# Designing a minibinder for a Roseobacteraceae DUF995 protein

The site on this DUF995 domain-containing protein from Roseobacteraceae mixes aromatic, acidic and basic side chains across strands, loops and a helix. A binder has to displace water from these groups and offer enough in return. All structures and binding outcomes below come from computation, and none was measured.

Target sequence: MIATFTAAFFATSALAEKKPKGAKPTDPQQIASLYAGKTSHWNNGGFAYWGPGGEYQGLNKTGDAIGVGKWYVTNRGKLCHESKWYWEEGGVAKSDDGTWCWDFVTAPDGVVWERFQEDKKNWYRHSAEKQRNGNTQKKKLASMRAKFGI

Starting binder, 63 residues: VTVDIGRAGERLVLVDGPEPGEVRIYPMPPTSPDRSSRARVRISAPPSALSRALRRTLRALLR

The predicted pose of the binder on its target:
Amino acid sequence: MIATFTAAFFATSALAEKKPKGAKPTDPQQIASLYAGKTSHWNNGGFAYWGPGGEYQGLNKTGDAIGVGKWYVTNRGKLCHESKWYWEEGGVAKSDDGTWCWDFVTAPDGVVWERFQEDKKNWYRHSAEKQRNGNTQKKKLASMRAKFGI
Amino acid sequence: VTVDIGRAGERLVLVDGPEPGEVRIYPMPPTSPDRSSRARVRISAPPSALSRALRRTLRALLR
């Protein structure tokens, strides 16, 4: 007998919202504690390792591009990494560098919100479960570093 | 400017950011032996046209 399952599940999704009213920049120490020593696992399959000594290592969703560099926080509620990315086009190694940043604010109710700066108007509630302790991609990162000689 | 925060092996490098009063705070490896290390300021260049497709991919990943 197949039991009909009609229970409504309210999955909290990370949908873009507007900046919460009355929010102020999140303290840099708090931002660092959310990320230092952890790997971000984003919904679209990319990864970022935020080394506790300031090392940054990233992978794109398809695992064919690697970024390496350093990360920092600011007294303006920012988390940034300065990194060089390596990929291939037609079997030819390519690289480029840049800086990518998120803004963090804490709403009056204590909830932390984040926005990727290139995403301009899209704010998301911070999802701590996307940050996993340690370097969860160490083997893939090592393989990719060897591939590009970095 | 390198700041020793008084914990064993924990150090920070403080660098003025691009805006007035902004400070970038770089963590350093534990037990760094380099006393002559200065804050490394990296001025971000705008993304190049050659890397824009990769950057679009990274934007989707970094939401």

The starting binder, which the model could not place reliably on the target, served as the first working design.

## E19K and E22R

The binder's loop residues Glu19 and Glu22, with no established partners, both became basic. The modelled interaction got weaker, and the changes were dropped. Placement remained uncertain, so no contact explains the loss.

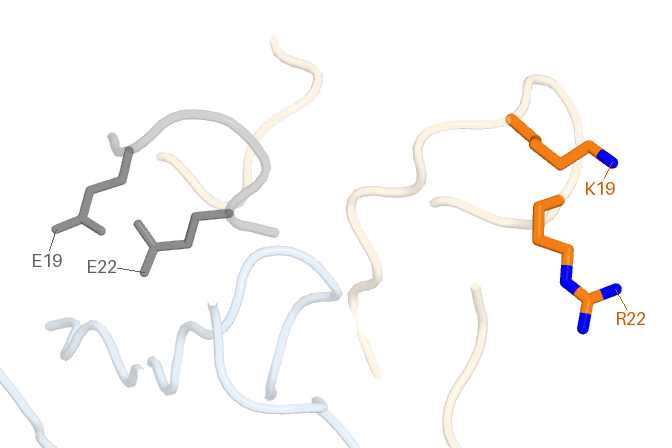
E19K and E22R, with the old binder overlaid on the new placement, old side chains gray, new ones orange, and no target residues (otherwise blue) in range. In every panel, a dashed line is a polar contact in that particular model; the text goes by what most predictions agree on, which may be fewer bonds.

## E22D and S51H

Binder Glu22 was shortened and loop residue Ser51 enlarged, neither having a known contact. By the model, this variant was less likely to bind, and it was discarded. It too lacked a dependable placement.

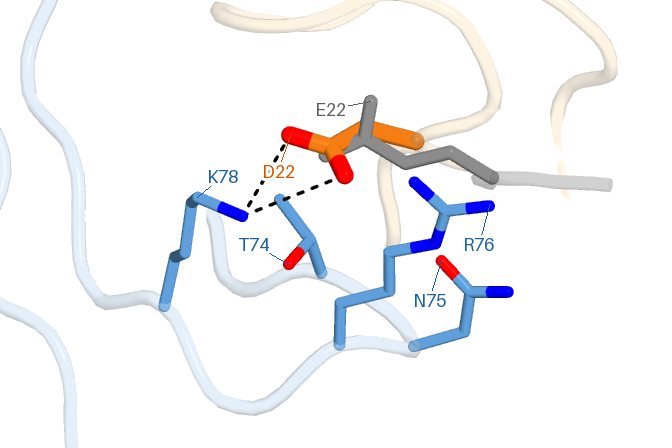
E22D with target Thr74, Asn75, Arg76 and Lys78.

## R24F and R63Y

Aromatic rings replaced binder Arg24, in the third strand, and the terminal Arg63, both without defined partners. The modelled interface deteriorated, and the arginines stayed. With binding geometry unresolved, the cause was unclear.

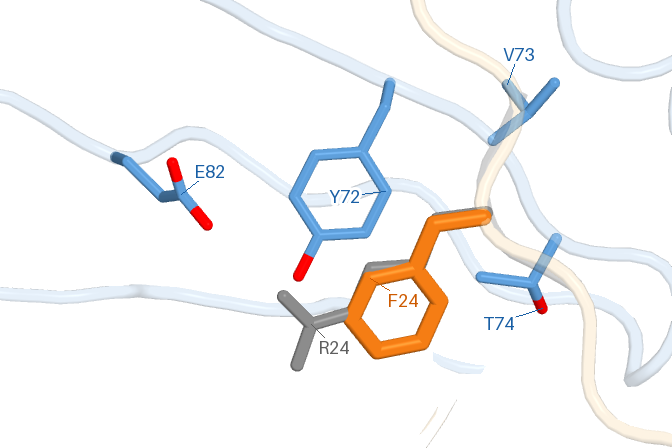
R24F with target Tyr72, Val73, Thr74 and Glu82.

## R40I and L50Y

Binder Arg40, in the fourth strand, and Leu50, in a loop, had no assignable contacts. Changing them left the modelled interaction about level and the placement unsettled. Neither change was kept.

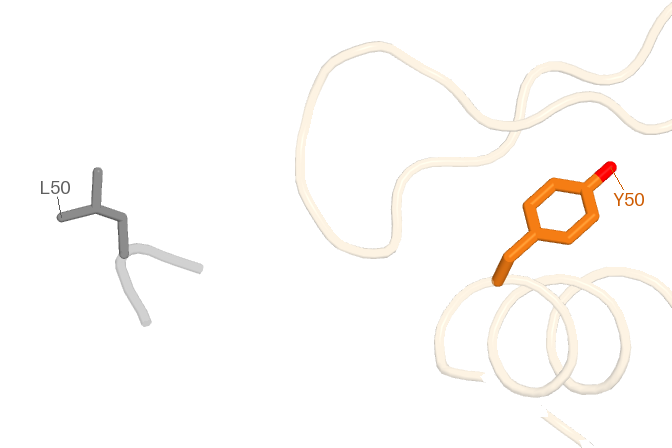
L50Y, with the old binder overlaid on the new placement.

## V23H and M28H

Histidines replaced the binder's third-strand Val23 and loop Met28, whose partners were unknown. The modelled interaction weakened, and the variant was set aside. No trustworthy complex emerged to show why.

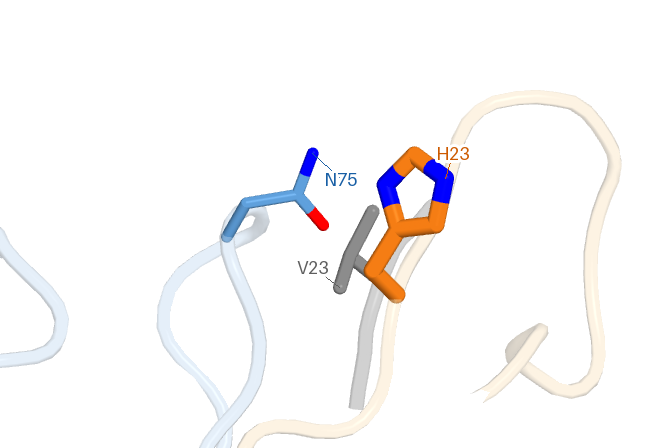
V23H with target Asn75.

## L50I and S51H

Neighbouring binder loop residues Leu50 and Ser51, still without known contacts, changed together. By the model, binding was about as likely as before. The geometry stayed uncertain, and the working design stood.

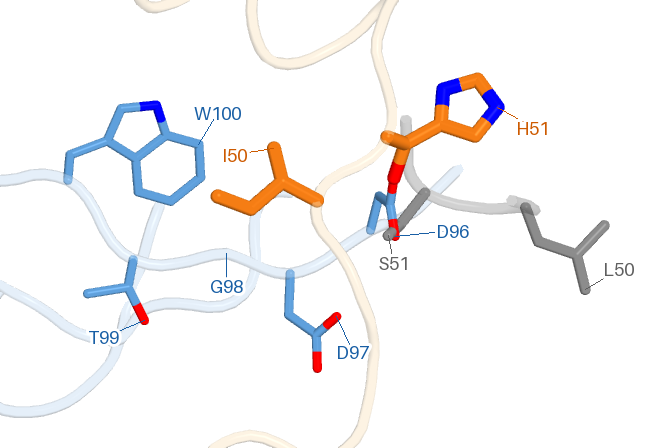
L50I and S51H near target Asp96 to Trp100, with the old binder overlaid on the new placement.

## P27N and L62Y

Binder Pro27, in the third strand, and helical Leu62 had no defined partners. With these changes the modelled interface improved, and the variant became the working design.

The binder now had a credible placement. Its Asn27 lay against target Gly53 and hydrogen-bonded to that backbone, while its Tyr62 made no consistent contact. The amide may have helped anchor the strand, although it was not tested alone.

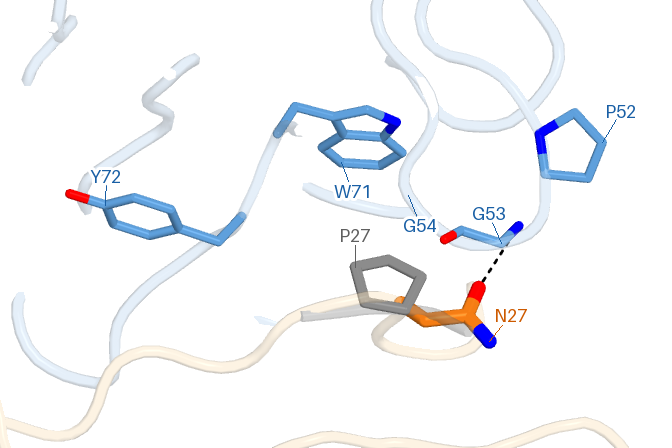
P27N with target Pro52, Gly53, Gly54, Trp71 and Tyr72.

## I25R and T31I

Binder Ile25 had rested on target Pro28 and paired backbones with target Val73. In the following loop, binder Thr31's backbone had hydrogen-bonded to target Gln29.

The modelled interaction got much weaker, and the variant was rejected. Reliable placement was lost, possibly because a long, charged arginine fitted poorly against the nonpolar proline, though T31I could also have contributed.

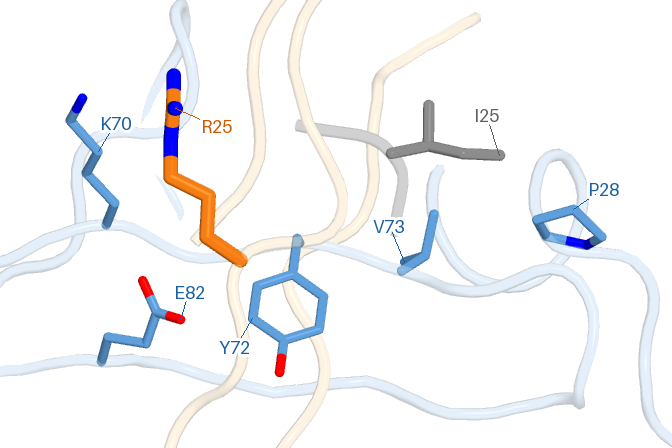
I25R overlaid on the earlier placement, with target Pro28, Lys70, Tyr72, Val73 and Glu82.

## E22D and P29R

Binder Glu22 had lain against target Arg76 and formed a salt bridge with target Lys78. The backbone of binder loop residue Pro29 had hydrogen-bonded to target Gln29.

The modelled interface deteriorated, so both changes were dropped. Binder Asp22 bridged to both basic residues, but Arg29 only grazed target Gln29 and Ala32. The binder's helix gained contacts, while its Arg24, Met28 and Thr31 lost some. Extra charge pairing apparently did not offset that rearrangement.

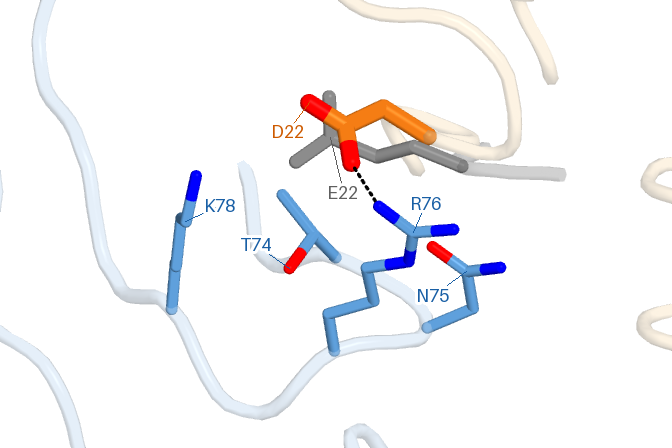
E22D beside target Thr74, Asn75, Arg76 and Lys78.

## G6E and S32A

Binder Gly6, in the first strand, had no regular partner, while loop residue Ser32 had hydrogen-bonded to target Gln29. The modelled interaction got much stronger, and this became the working design.

Neither new residue consistently touched the target. Binder Asn27 now hydrogen-bonded to the backbone of target Pro52 and met Trp71, and binder Pro29 reached target Gly53, while binder Tyr26 and Met28 lost contacts. The benefit was probably indirect, perhaps because replacing glycine steadied the binder's sheet.

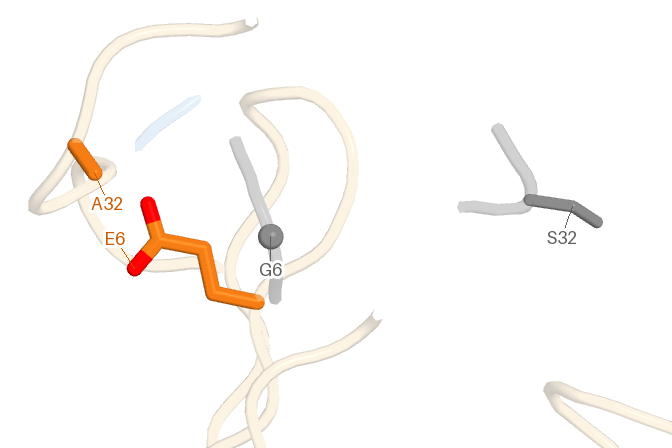
G6E and S32A, with the old binder overlaid on the new placement.

## N27P and A60H

Binder Asn27 had engaged target Pro52 and Trp71, whereas helical Ala60 had no lasting contact. By the model, the variant was more likely to bind, and it was carried forward.

The binder's restored Pro27 sat against target Gly54 and Trp71, and its His60 hydrogen-bonded to target Asp27. Binder Ile25 gained packing with target Val73, and binder Tyr26 regained a hydrogen bond to target Glu82. Both proline's fit against the aromatic ring and the new helix contact may have helped.

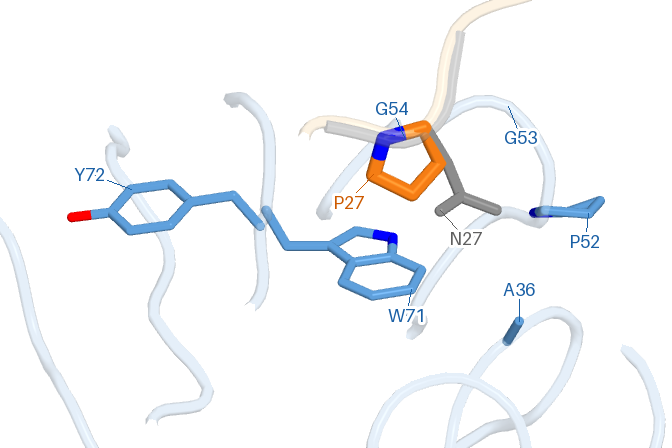
N27P with target Ala36, Pro52, Gly53, Gly54, Trp71 and Tyr72.

## E22D and V23N

Binder Glu22 had engaged target Arg76 and Lys78, and binder Val23 had held target Asn75 through packing and backbone hydrogen bonds. The modelled interface deteriorated sharply, and the variant was discarded.

No dependable placement survived. Asparagine favours strands less than valine does and may have loosened the pairing, but the shorter acid could share the blame.

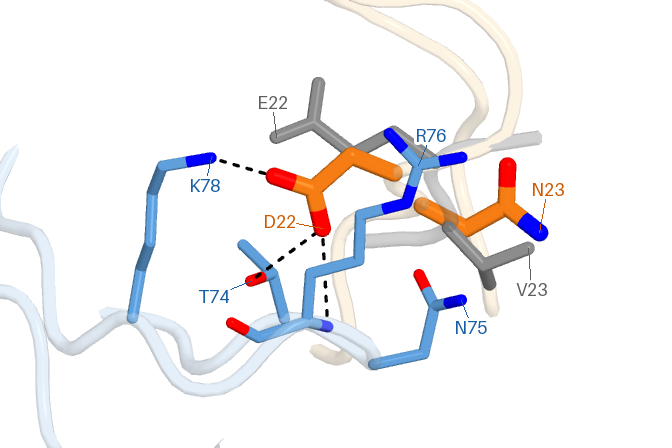
E22D and V23N with target Thr74, Asn75, Arg76 and Lys78.

## A8G and A32S

Neither of the binder's loop alanines, Ala8 and Ala32, had a persistent target contact. Binding became far less likely by the model, and the changes were dropped.

The replacements also made no stable contact. Binder Pro27 gained a backbone bond with target Gly54, but binder Glu22 lost target Arg76 and Lys78, and binder Tyr26 lost target Glu82. Altered loop flexibility might have shifted the strand.

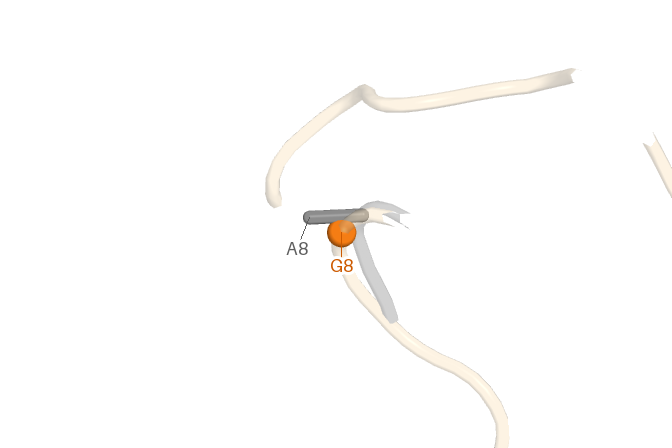
A8G, with the old binder overlaid on the new placement.

## A8G and I43L

Binder Ala8 and fourth-strand Ile43 both lacked regular partners. The modelled interaction was essentially unchanged, and the working design stayed. Neither replacement engaged the target, and the result suggested that A8G alone had not caused the preceding loss.

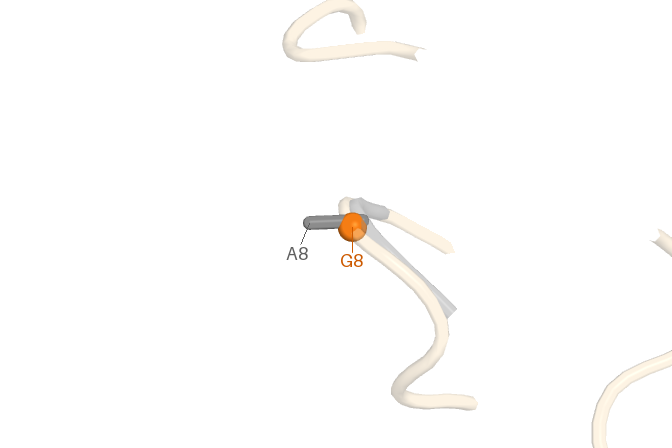
A8G, with no target residue close enough to draw.

## P27F and P29V

Binder Pro27 had sat against target Gly54 and Trp71, and binder Pro29 against target Gly53. The modelled interaction became far weaker, so the prolines stayed.

Binder Phe27 reached target Ala32, Trp71 and Val73 and paired backbones with Gly54, while binder Val29 retained target Gly53. These contacts did not explain the loss, which may have reflected the removal of proline's rigidity.

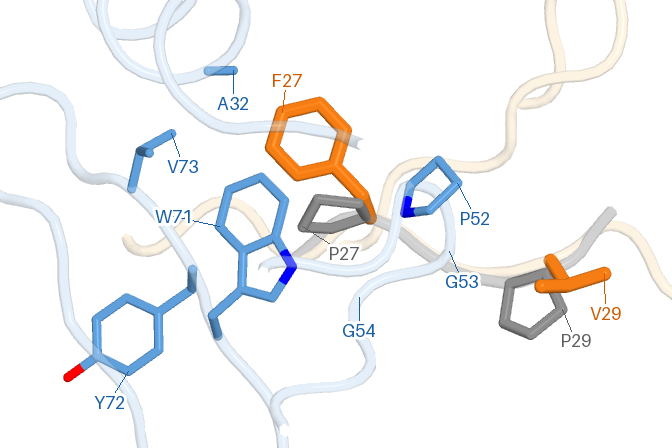
P27F and P29V with target Ala32, Pro52, Gly53, Gly54, Trp71, Tyr72 and Val73.

## R24L and P27G

Binder Arg24 had lain along target Tyr72, hydrogen-bonded to it and formed a salt bridge with target Glu82. Binder Pro27 had contacted target Gly54 and Trp71. The modelled interface deteriorated, and the variant was not kept.

Binder Leu24 preserved only the packing, and Gly27 merely brushed the target. Binder Met28 gained contacts as Leu61 lost target Gln29. The missing polar bonds and proline ring probably outweighed that gain.

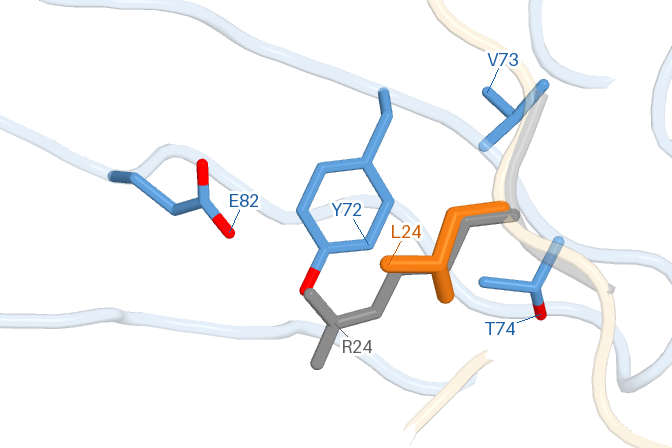
R24L with target Tyr72, Val73, Thr74 and Glu82.

## A32S and Y62L

Binder loop residue Ala32 and helical Tyr62, both without enduring contacts, reverted to their starting identities. The modelled interaction got stronger, and this became the working design.

Neither replacement engaged the target, leaving the gain unexplained. Since A32S had also accompanied a large loss, its effect seemed to depend on context.

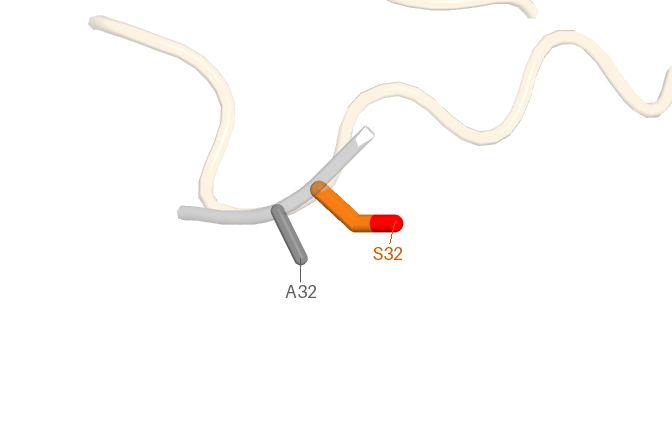
A32S, with no target residue in range.

## E22Y and P27L

Binder Glu22 had met target Arg76 and Lys78, and binder Pro27 had met target Gly54 and Trp71. By the model, this variant was much less likely to bind, and it was rejected.

The binder could no longer be placed reliably. Losing the salt bridge at one end of the strand and the compact ring at the other plausibly unseated it.

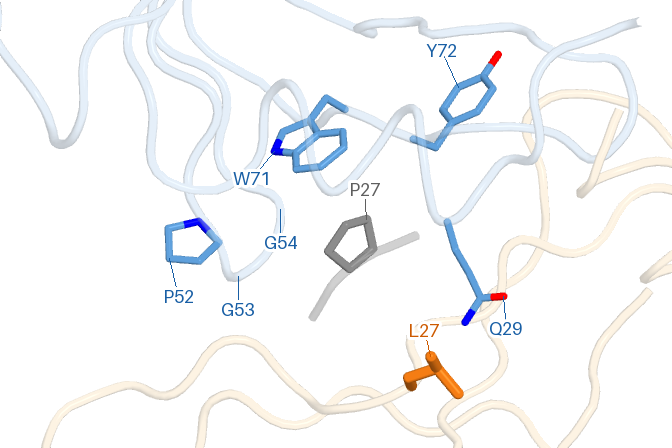
P27L overlaid on the earlier placement, with target Gln29, Pro52, Gly53, Gly54, Trp71 and Tyr72.

## V23P and Y26W

Binder Val23 had paired backbones with target Asn75. Binder Tyr26 had rested on target Tyr72 and hydrogen-bonded to Glu82. The modelled interface deteriorated greatly, and neither change was adopted.

Placement again became uncertain. Proline has no backbone NH for strand pairing, and tryptophan lacks tyrosine's hydroxyl, so either could have been responsible.

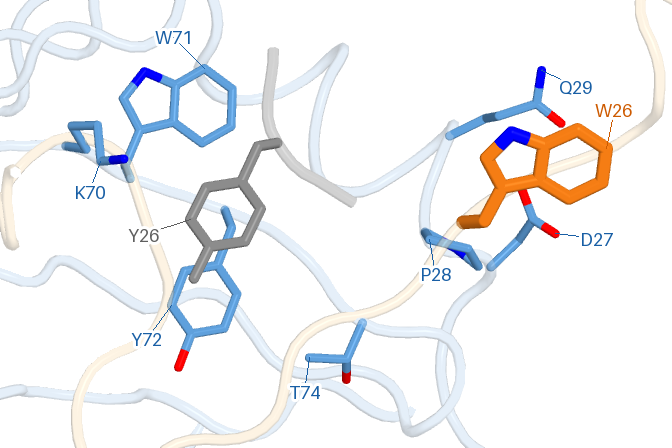
Y26W overlaid on the earlier placement, with target Asp27, Pro28, Gln29, Lys70, Trp71, Tyr72 and Thr74.

## The resulting binder and what the target wants

The best design was the variant carrying A32S and Y62L: VTVDIERAGERLVLVDGPEPGEVRIYPMPPTSPDRSSRARVRISAPPSALSRALRRTLRHLLR

Its modelled interaction was far stronger than the start's, with a confidently predicted interface. After the reversions, only G6E and A60H distinguished it from the start, and neither had been tested alone.

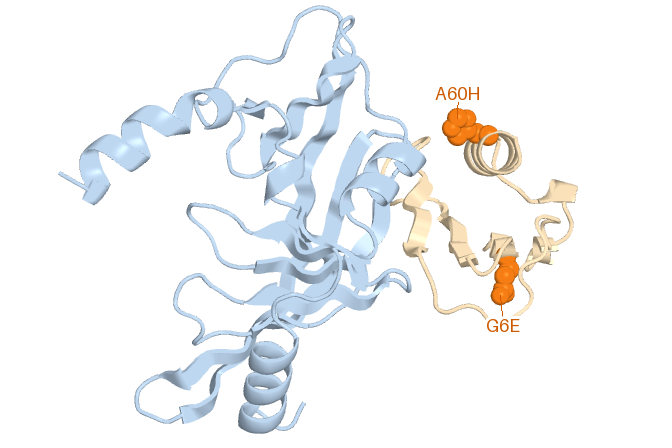
The final complex, with the target pale blue, the binder pale orange and side chains differing from the start as orange spheres.

The predictions favour a binder strand that pairs with the target's backbone at Val73 and Asn75, using β-branched, nonpolar residues at binder positions 25 and 23. The preceding loop adds backbone hydrogen bonds from binder Pro20 and Gly21 to target Arg76 and Asn75.

For side chains, they favour glutamate at binder position 22 against target Arg76 and Lys78, and arginine at 24 and tyrosine at 26 against target Tyr72 and Glu82. Compact prolines at binder positions 27 and 29 suit target Gly53, Gly54 and Trp71, although asparagine was workable at 27. From the helix, binder His60 reaches target Asp27 and binder Leu61 meets target Gln29. Binder Glu6 may help indirectly.

The predictions argue against strand-disrupting residues at binder position 23, a charge at 25, shortening or removing the acid at 22, removing the base at 24, and bulky residues or glycine at 27. Because every variant carried paired changes, each of these preferences remains an inference.